Nanobody edits against a Bacteroidota heavy-metal-associated domain protein

The target is a heavy-metal-associated domain-containing protein from Bacteroidota, or possibly one domain of it.

Target sequence: MSLLSDNIIPGNRGKYFETNATSRNDIAKIKEAVLKVPGIKDVIMNEDKFPREFKIHTSSMVAVKDIEDAVLKIGFHAISKSLFEL

Starting nanobody, numbered sequentially rather than by an antibody scheme: EVQLLESGGGEVQPGGSLRLSCAASGFSVSRYHMHWYRQAPGKQREWVSTIFFIGFLLYAESVKGRFTISRDNAKNTLYLQMSSLRAEDTAVYYCARSDPDKEDGRVWGQGTLVTVKP

Modelled complex:
Amino acid sequence: MSLLSDNIIPGNRGKYFETNATSRNDIAKIKEAVLKVPGIKDVIMNEDKFPREFKIHTSSMVAVKDIEDAVLKIGFHAISKSLFEL
Amino acid sequence: EVQLLESGGGEVQPGGSLRLSCAASGFSVSRYHMHWYRQAPGKQREWVSTIFFIGFLLYAESVKGRFTISRDNAKNTLYLQMSSLRAEDTAVYYCARSDPDKEDGRVWGQGTLVTVKP
């Protein structure tokens, strides 16, 4: 259960997440999985830093839970960079 | 004002232990991902460990089994317990908070020096 599960990201917004995935192959899997979430327009991975970070861009409303669940299904966690409300 | 202040560095013999502290002000450590980094002389700053705000822990391979990250939310303090120290652990250790508004953004402390000497 994520502390941010009920949060909604408005369309046309950028949001940063960090992940416990470490290998470049695993972060590529995260990108693929998150891109399939409805309302996600783009996913940009930061491949050179630890912990691994990615930015999503939305084209419509996206629940944070849907991003979290997509990454969890492939065995990792995606966690927004702070606990805060939009 | 957001500030991070590290302490607990010093000299220690190989195989020894130290506990680093990072006192945070201006925000709650429970609401952000918190990190330790280190920078050895002549080297790039290197990630050591992370505690995600939801409580998951992550370690660099070089420190797994020897270092433990933790936090005390009531004291608003991040810790790094280091054990089985080696010469290659000599570095300035930095506490850092994720900056949720910036790509790869961090708020940094000033650092505390750890020296492992024979």

All structures and effects here are computed predictions, and no binding has been measured.

Round 1 is R31Q, in CDR1, and predicted affinity rises. Arginine rests against target L83. Glutamine keeps that contact and adds a hydrogen bond between its backbone and that of L83. The gain may therefore come from how the loop sits rather than from the side-chain amide. This variant becomes the running best.

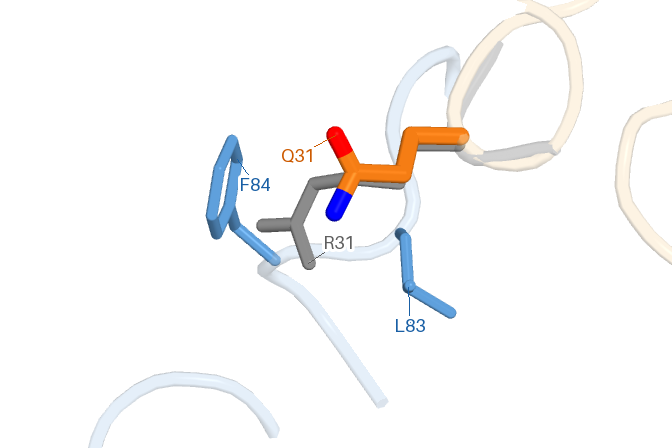
R31Q beside target L83 and F84, with the old side chain in gray, the new one in orange and target residues in blue. Throughout, dashed lines are the polar contacts of just the one model drawn; the description keeps to bonds found in a majority of the models.

Round 2 tries P100Y in CDR3. The predicted effect is strongly negative. Proline lies against target K81 and S82, whereas the tyrosine variant cannot be placed reliably on the target. The large ring may not fit, or the loop may lose its shape. Proline stays.

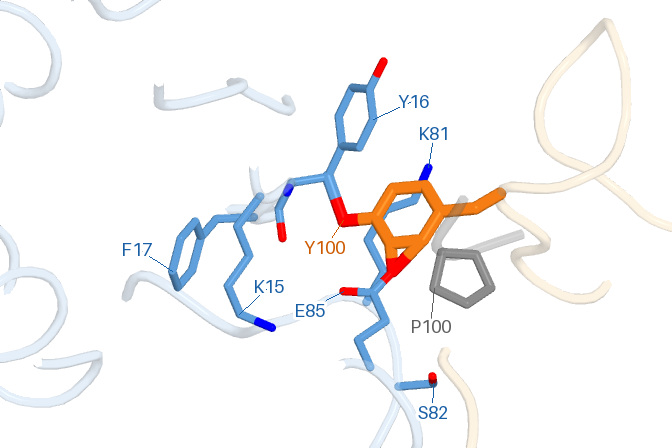
P100Y with target K15, Y16, F17, K81, S82 and E85.

Round 3 makes H33N in CDR1, and predicted affinity rises sharply. Histidine touches target E18, I79 and K81 and hydrogen-bonds to the backbone of I79 and S80. Asparagine gives up I79, keeps the S80 bond and K81 contact, and gains a hydrogen bond to E18 and a backbone-to-backbone bond with K81. Elsewhere, binder F53 picks up target S80, while binder T50 and P100 stop packing against target P51 and S82, respectively. The compact amide seems to suit this polar spot better than a ring does. H33N joins the running best.

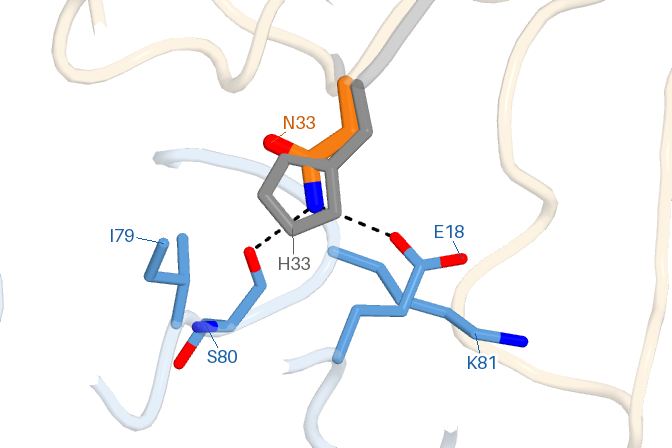
H33N among target E18, I79, S80 and K81.

Round 4, D104G in CDR3, leaves predicted affinity about level. Aspartate hydrogen-bonds to target N46 and touches K49, but also brings its negative charge near target E53. Glycine retains only the backbone bond to E53, and binder T50 regains target P51. Lost contacts and relieved repulsion may cancel. The edit is not kept.

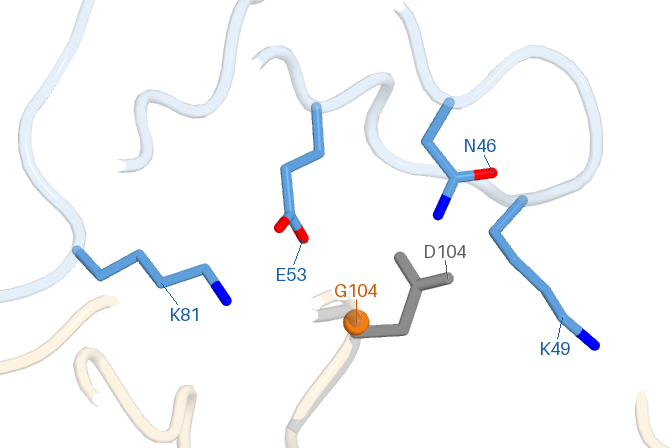
D104G with target N46, K49, E53 and K81.

Round 5 combines Q31R+F56L, in CDR1 and CDR2, and the predicted effect is positive. The restored arginine does what glutamine now does, touching target L83 and F84 and bonding to the L83 backbone, so that bond does not require glutamine. At binder position 56, leucine keeps phenylalanine's contact with target H77 and also reaches N20. A branched side chain may fit there better, but the paired result cannot be assigned to either edit. Both carry forward.

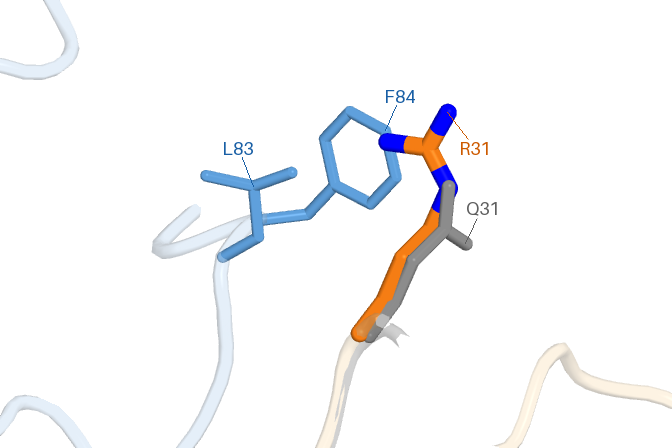
Q31R next to target L83 and F84.

With F52E in CDR2, round 6 sees predicted affinity fall steeply. Phenylalanine spreads across target E18, T19, N20, P51 and I79, and with glutamate no dependable binding arrangement emerges. The likely costs are the loss of a broad nonpolar surface and a new negative charge beside target E18. The running best is unchanged.

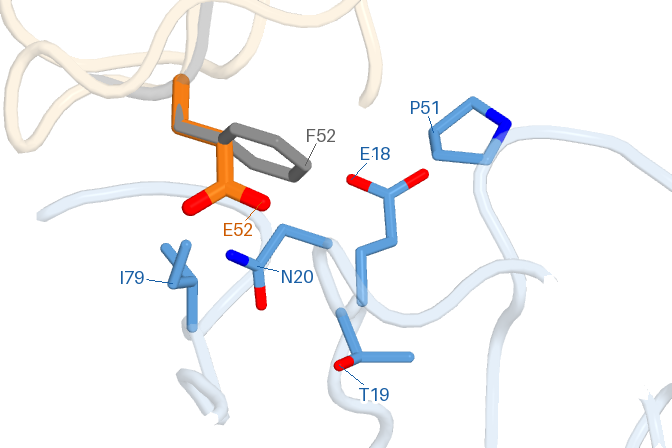
F52E laid onto the earlier design's pose, with target E18, T19, N20, P51 and I79.

Round 7 is F53Y, also in CDR2, and the predicted effect is neutral. Either ring lies against target I79, S80, S82 and L83. The added hydroxyl makes no new hydrogen bond to the target, which suggests that the shared ring does the work. Phenylalanine is retained.

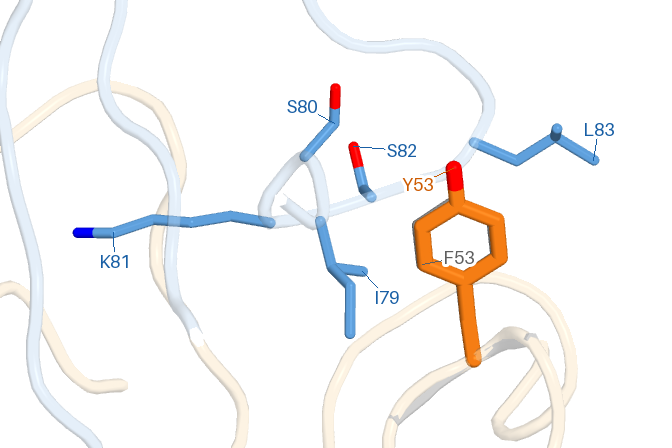
F53Y alongside the target stretch from I79 to L83.

Round 8 tries R31N, with little change in predicted affinity. Asparagine reproduces arginine's backbone bond to target L83 and its contacts with L83 and F84. Neither length nor positive charge appears necessary here. The running best keeps arginine.

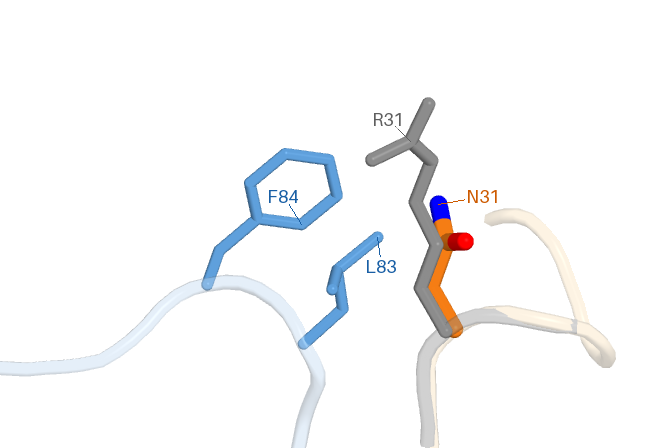
R31N beside target L83 and F84.

In round 9, K102L in CDR3, predicted affinity holds steady. Lysine and leucine both hydrogen-bond to target K81 through the binder backbone, which probably explains why trading a charged side chain for a nonpolar one matters so little. The edit is set aside.

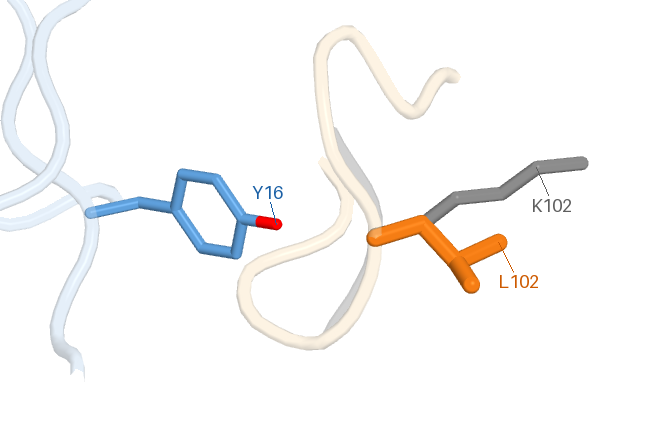
K102L with target Y16.

Round 10 makes P100T, and the predicted effect is negligible. In the running best, proline only grazes target Y16, K81, S82 and E85. Threonine settles against K81 and E85, while binder E103 loses its backbone bond to target Y16, possibly an even trade. Proline stays, although it is apparently not essential, which points to bulk as tyrosine's problem in round 2.

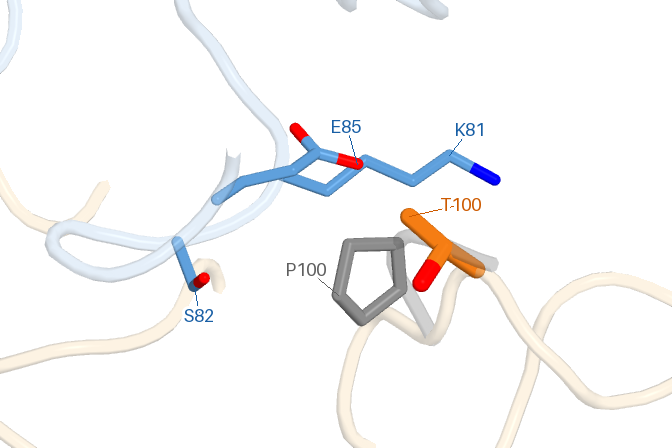
P100T near target K81, S82 and E85.

Round 11 is D99N in CDR3. Predicted affinity stays about the same. The backbone bond to target K81 survives removal of the charge, so the acid seems to add little. The backbone bond from binder E103 to target Y16 again disappears without evident cost. Aspartate remains in the running best.

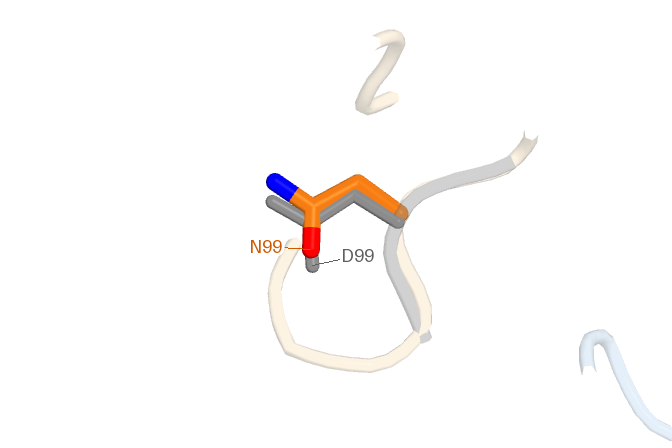
D99N, with no target residue close enough to be drawn.

Round 12 puts L56R into CDR2, and predicted affinity falls a long way. Leucine sits against target N20 and H77, but the arginine variant yields no trustworthy model of the complex. Since both phenylalanine and leucine are accommodated, this patch seems to prefer a nonpolar side chain to a long, charged one. Leucine stays.

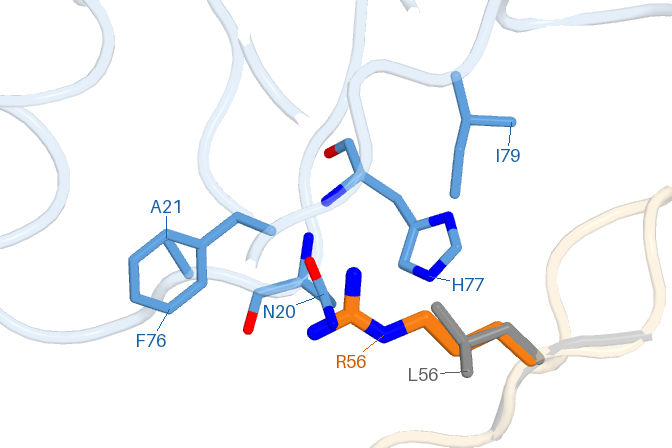
L56R laid onto the earlier design's pose, with target N20, A21, F76, H77 and I79.

Round 13 pairs H35F+D101I, in CDR1 and CDR3, for a strongly negative predicted effect. Histidine touches target P51, and phenylalanine touches both P51 and E18. Aspartate only brushes target Y16, and isoleucine has no consistent partner. Around them, target E18 loses its hydrogen bond from binder S98 and its contact with binder F52. S98 bonds to the target K81 backbone instead, and binder Y37 loses its bond to the target F50 backbone. A nonpolar ring may disturb the polar network around E18, but isoleucine could also reshape CDR3, and the two are not tested apart. Neither is kept.

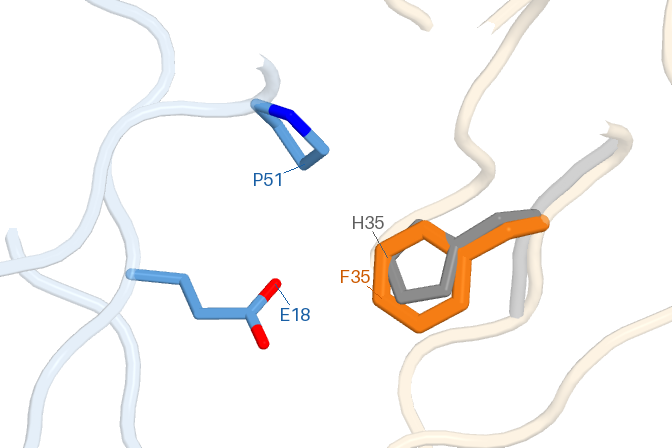
H35F with target E18 and P51.

Round 14 repeats D104G on the current running best, and predicted affinity again hardly moves. The bond to target N46 and the contact with K49 go, along with the like-charge approach to E53, while the backbone bond to E53 persists. The same balance probably applies, and aspartate stays.

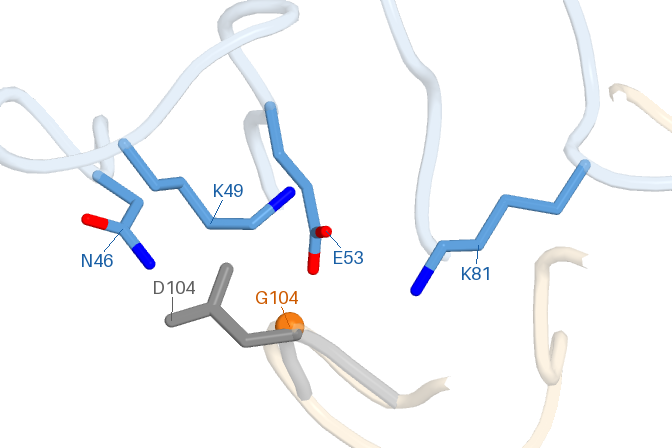
D104G among target N46, K49, E53 and K81.

Round 15 tries N33E+F52M, in CDR1 and CDR2. Predicted affinity falls sharply. Asparagine hydrogen-bonds to target E18 and the S80 and K81 backbone, while phenylalanine covers the adjoining surface, including P51 and I79. The variant has no reliable placement, so its contacts cannot be read. Glutamate may repel target E18, and flexible methionine may replace a flat ring poorly, but either or both could be responsible. Both are dropped.

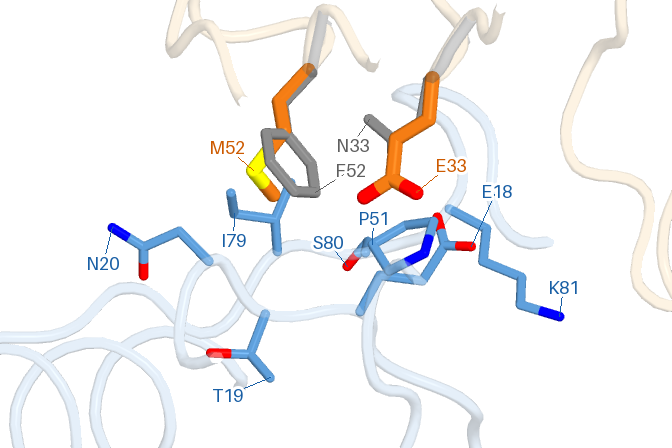
N33E+F52M laid onto the earlier design's pose, with target E18, T19, N20, P51, I79, S80 and K81.

For round 16, R31N+D104G, the predicted effect is neutral. Asparagine preserves arginine's interactions with target L83 and F84. Glycine keeps the backbone bond to target E53 and sheds aspartate's side-chain interactions. Each edit is neutral alone, and combining them reveals no hidden benefit, so the running best stands.

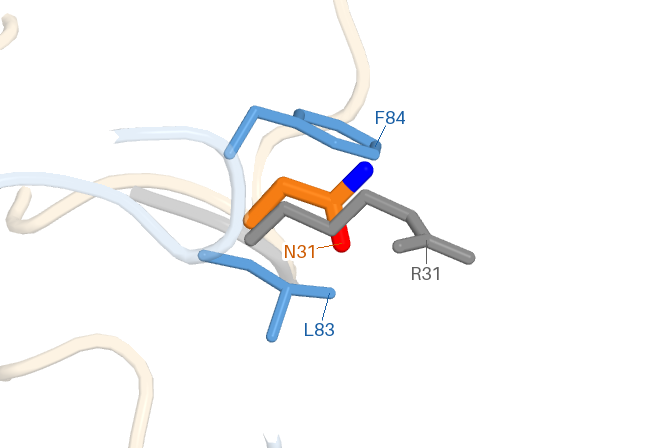
R31N against target L83 and F84.

Round 17 is R31Y, and predicted affinity is essentially unchanged. Tyrosine makes the same backbone bond to target L83 and touches L83 and F84 as arginine does, so an aromatic ring seems to offer nothing extra. Elsewhere, binder D104 exchanges its hydrogen bond to target N46 for a salt bridge with target K49. The edit is not carried forward.

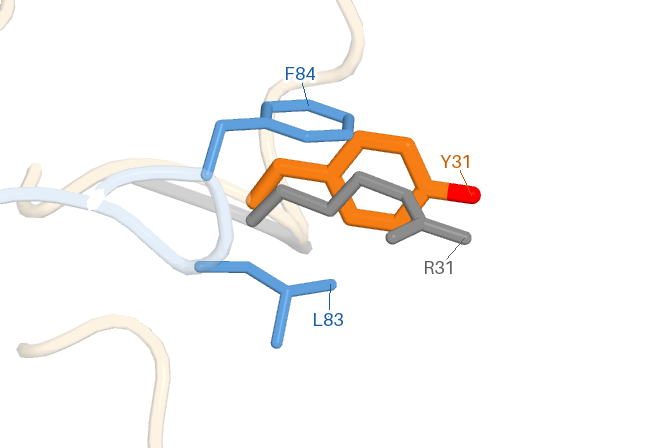
R31Y beside target L83 and F84.

The best design overall comes from round 5. With position 31 back to arginine, it differs from the start by H33N+F56L. Its predicted affinity is much higher than the start's, and its interface is modelled with confidence.

Final nanobody: EVQLLESGGGEVQPGGSLRLSCAASGFSVSRYNMHWYRQAPGKQREWVSTIFFIGLLLYAESVKGRFTISRDNAKNTLYLQMSSLRAEDTAVYYCARSDPDKEDGRVWGQGTLVTVKP

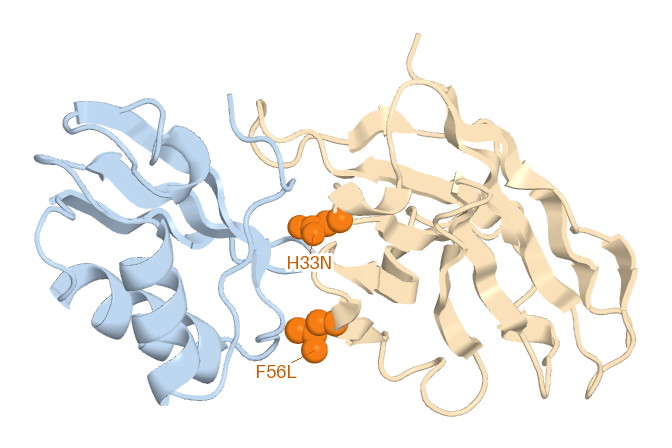
The whole final complex, with the target in pale blue, the binder in pale orange and side chains that differ from the start as orange spheres.

The predictions favor a binder that meets target E18 and the S80 to K81 backbone with compact polar groups. Asparagine at binder position 33 gives the clearest gain, and in the best design binder S98 hydrogen-bonds to target E18 while binder R106 forms a salt bridge with it. Around this polar center they favor nonpolar packing from CDR2: phenylalanine at 52 over target P51 and I79, phenylalanine or tyrosine at 53 along target I79 to L83, and a hydrophobic residue such as leucine at 56 against target N20 and H77. Binder H35, Y37 and W47 hold the target loop at F50 and P51.

Binder positions 31, 99, 102 and 104 keep their backbone hydrogen bonds across the side chains tried and leave room for variation, and position 100 accepts proline or threonine. The predictions disfavor glutamate at 52, arginine at 56 and a bulky tyrosine at 100, along with the pairs H35F+D101I and N33E+F52M. Taken together, they suggest keeping new negative charge away from target E18 and leaving its hydrogen-bonding partners in place.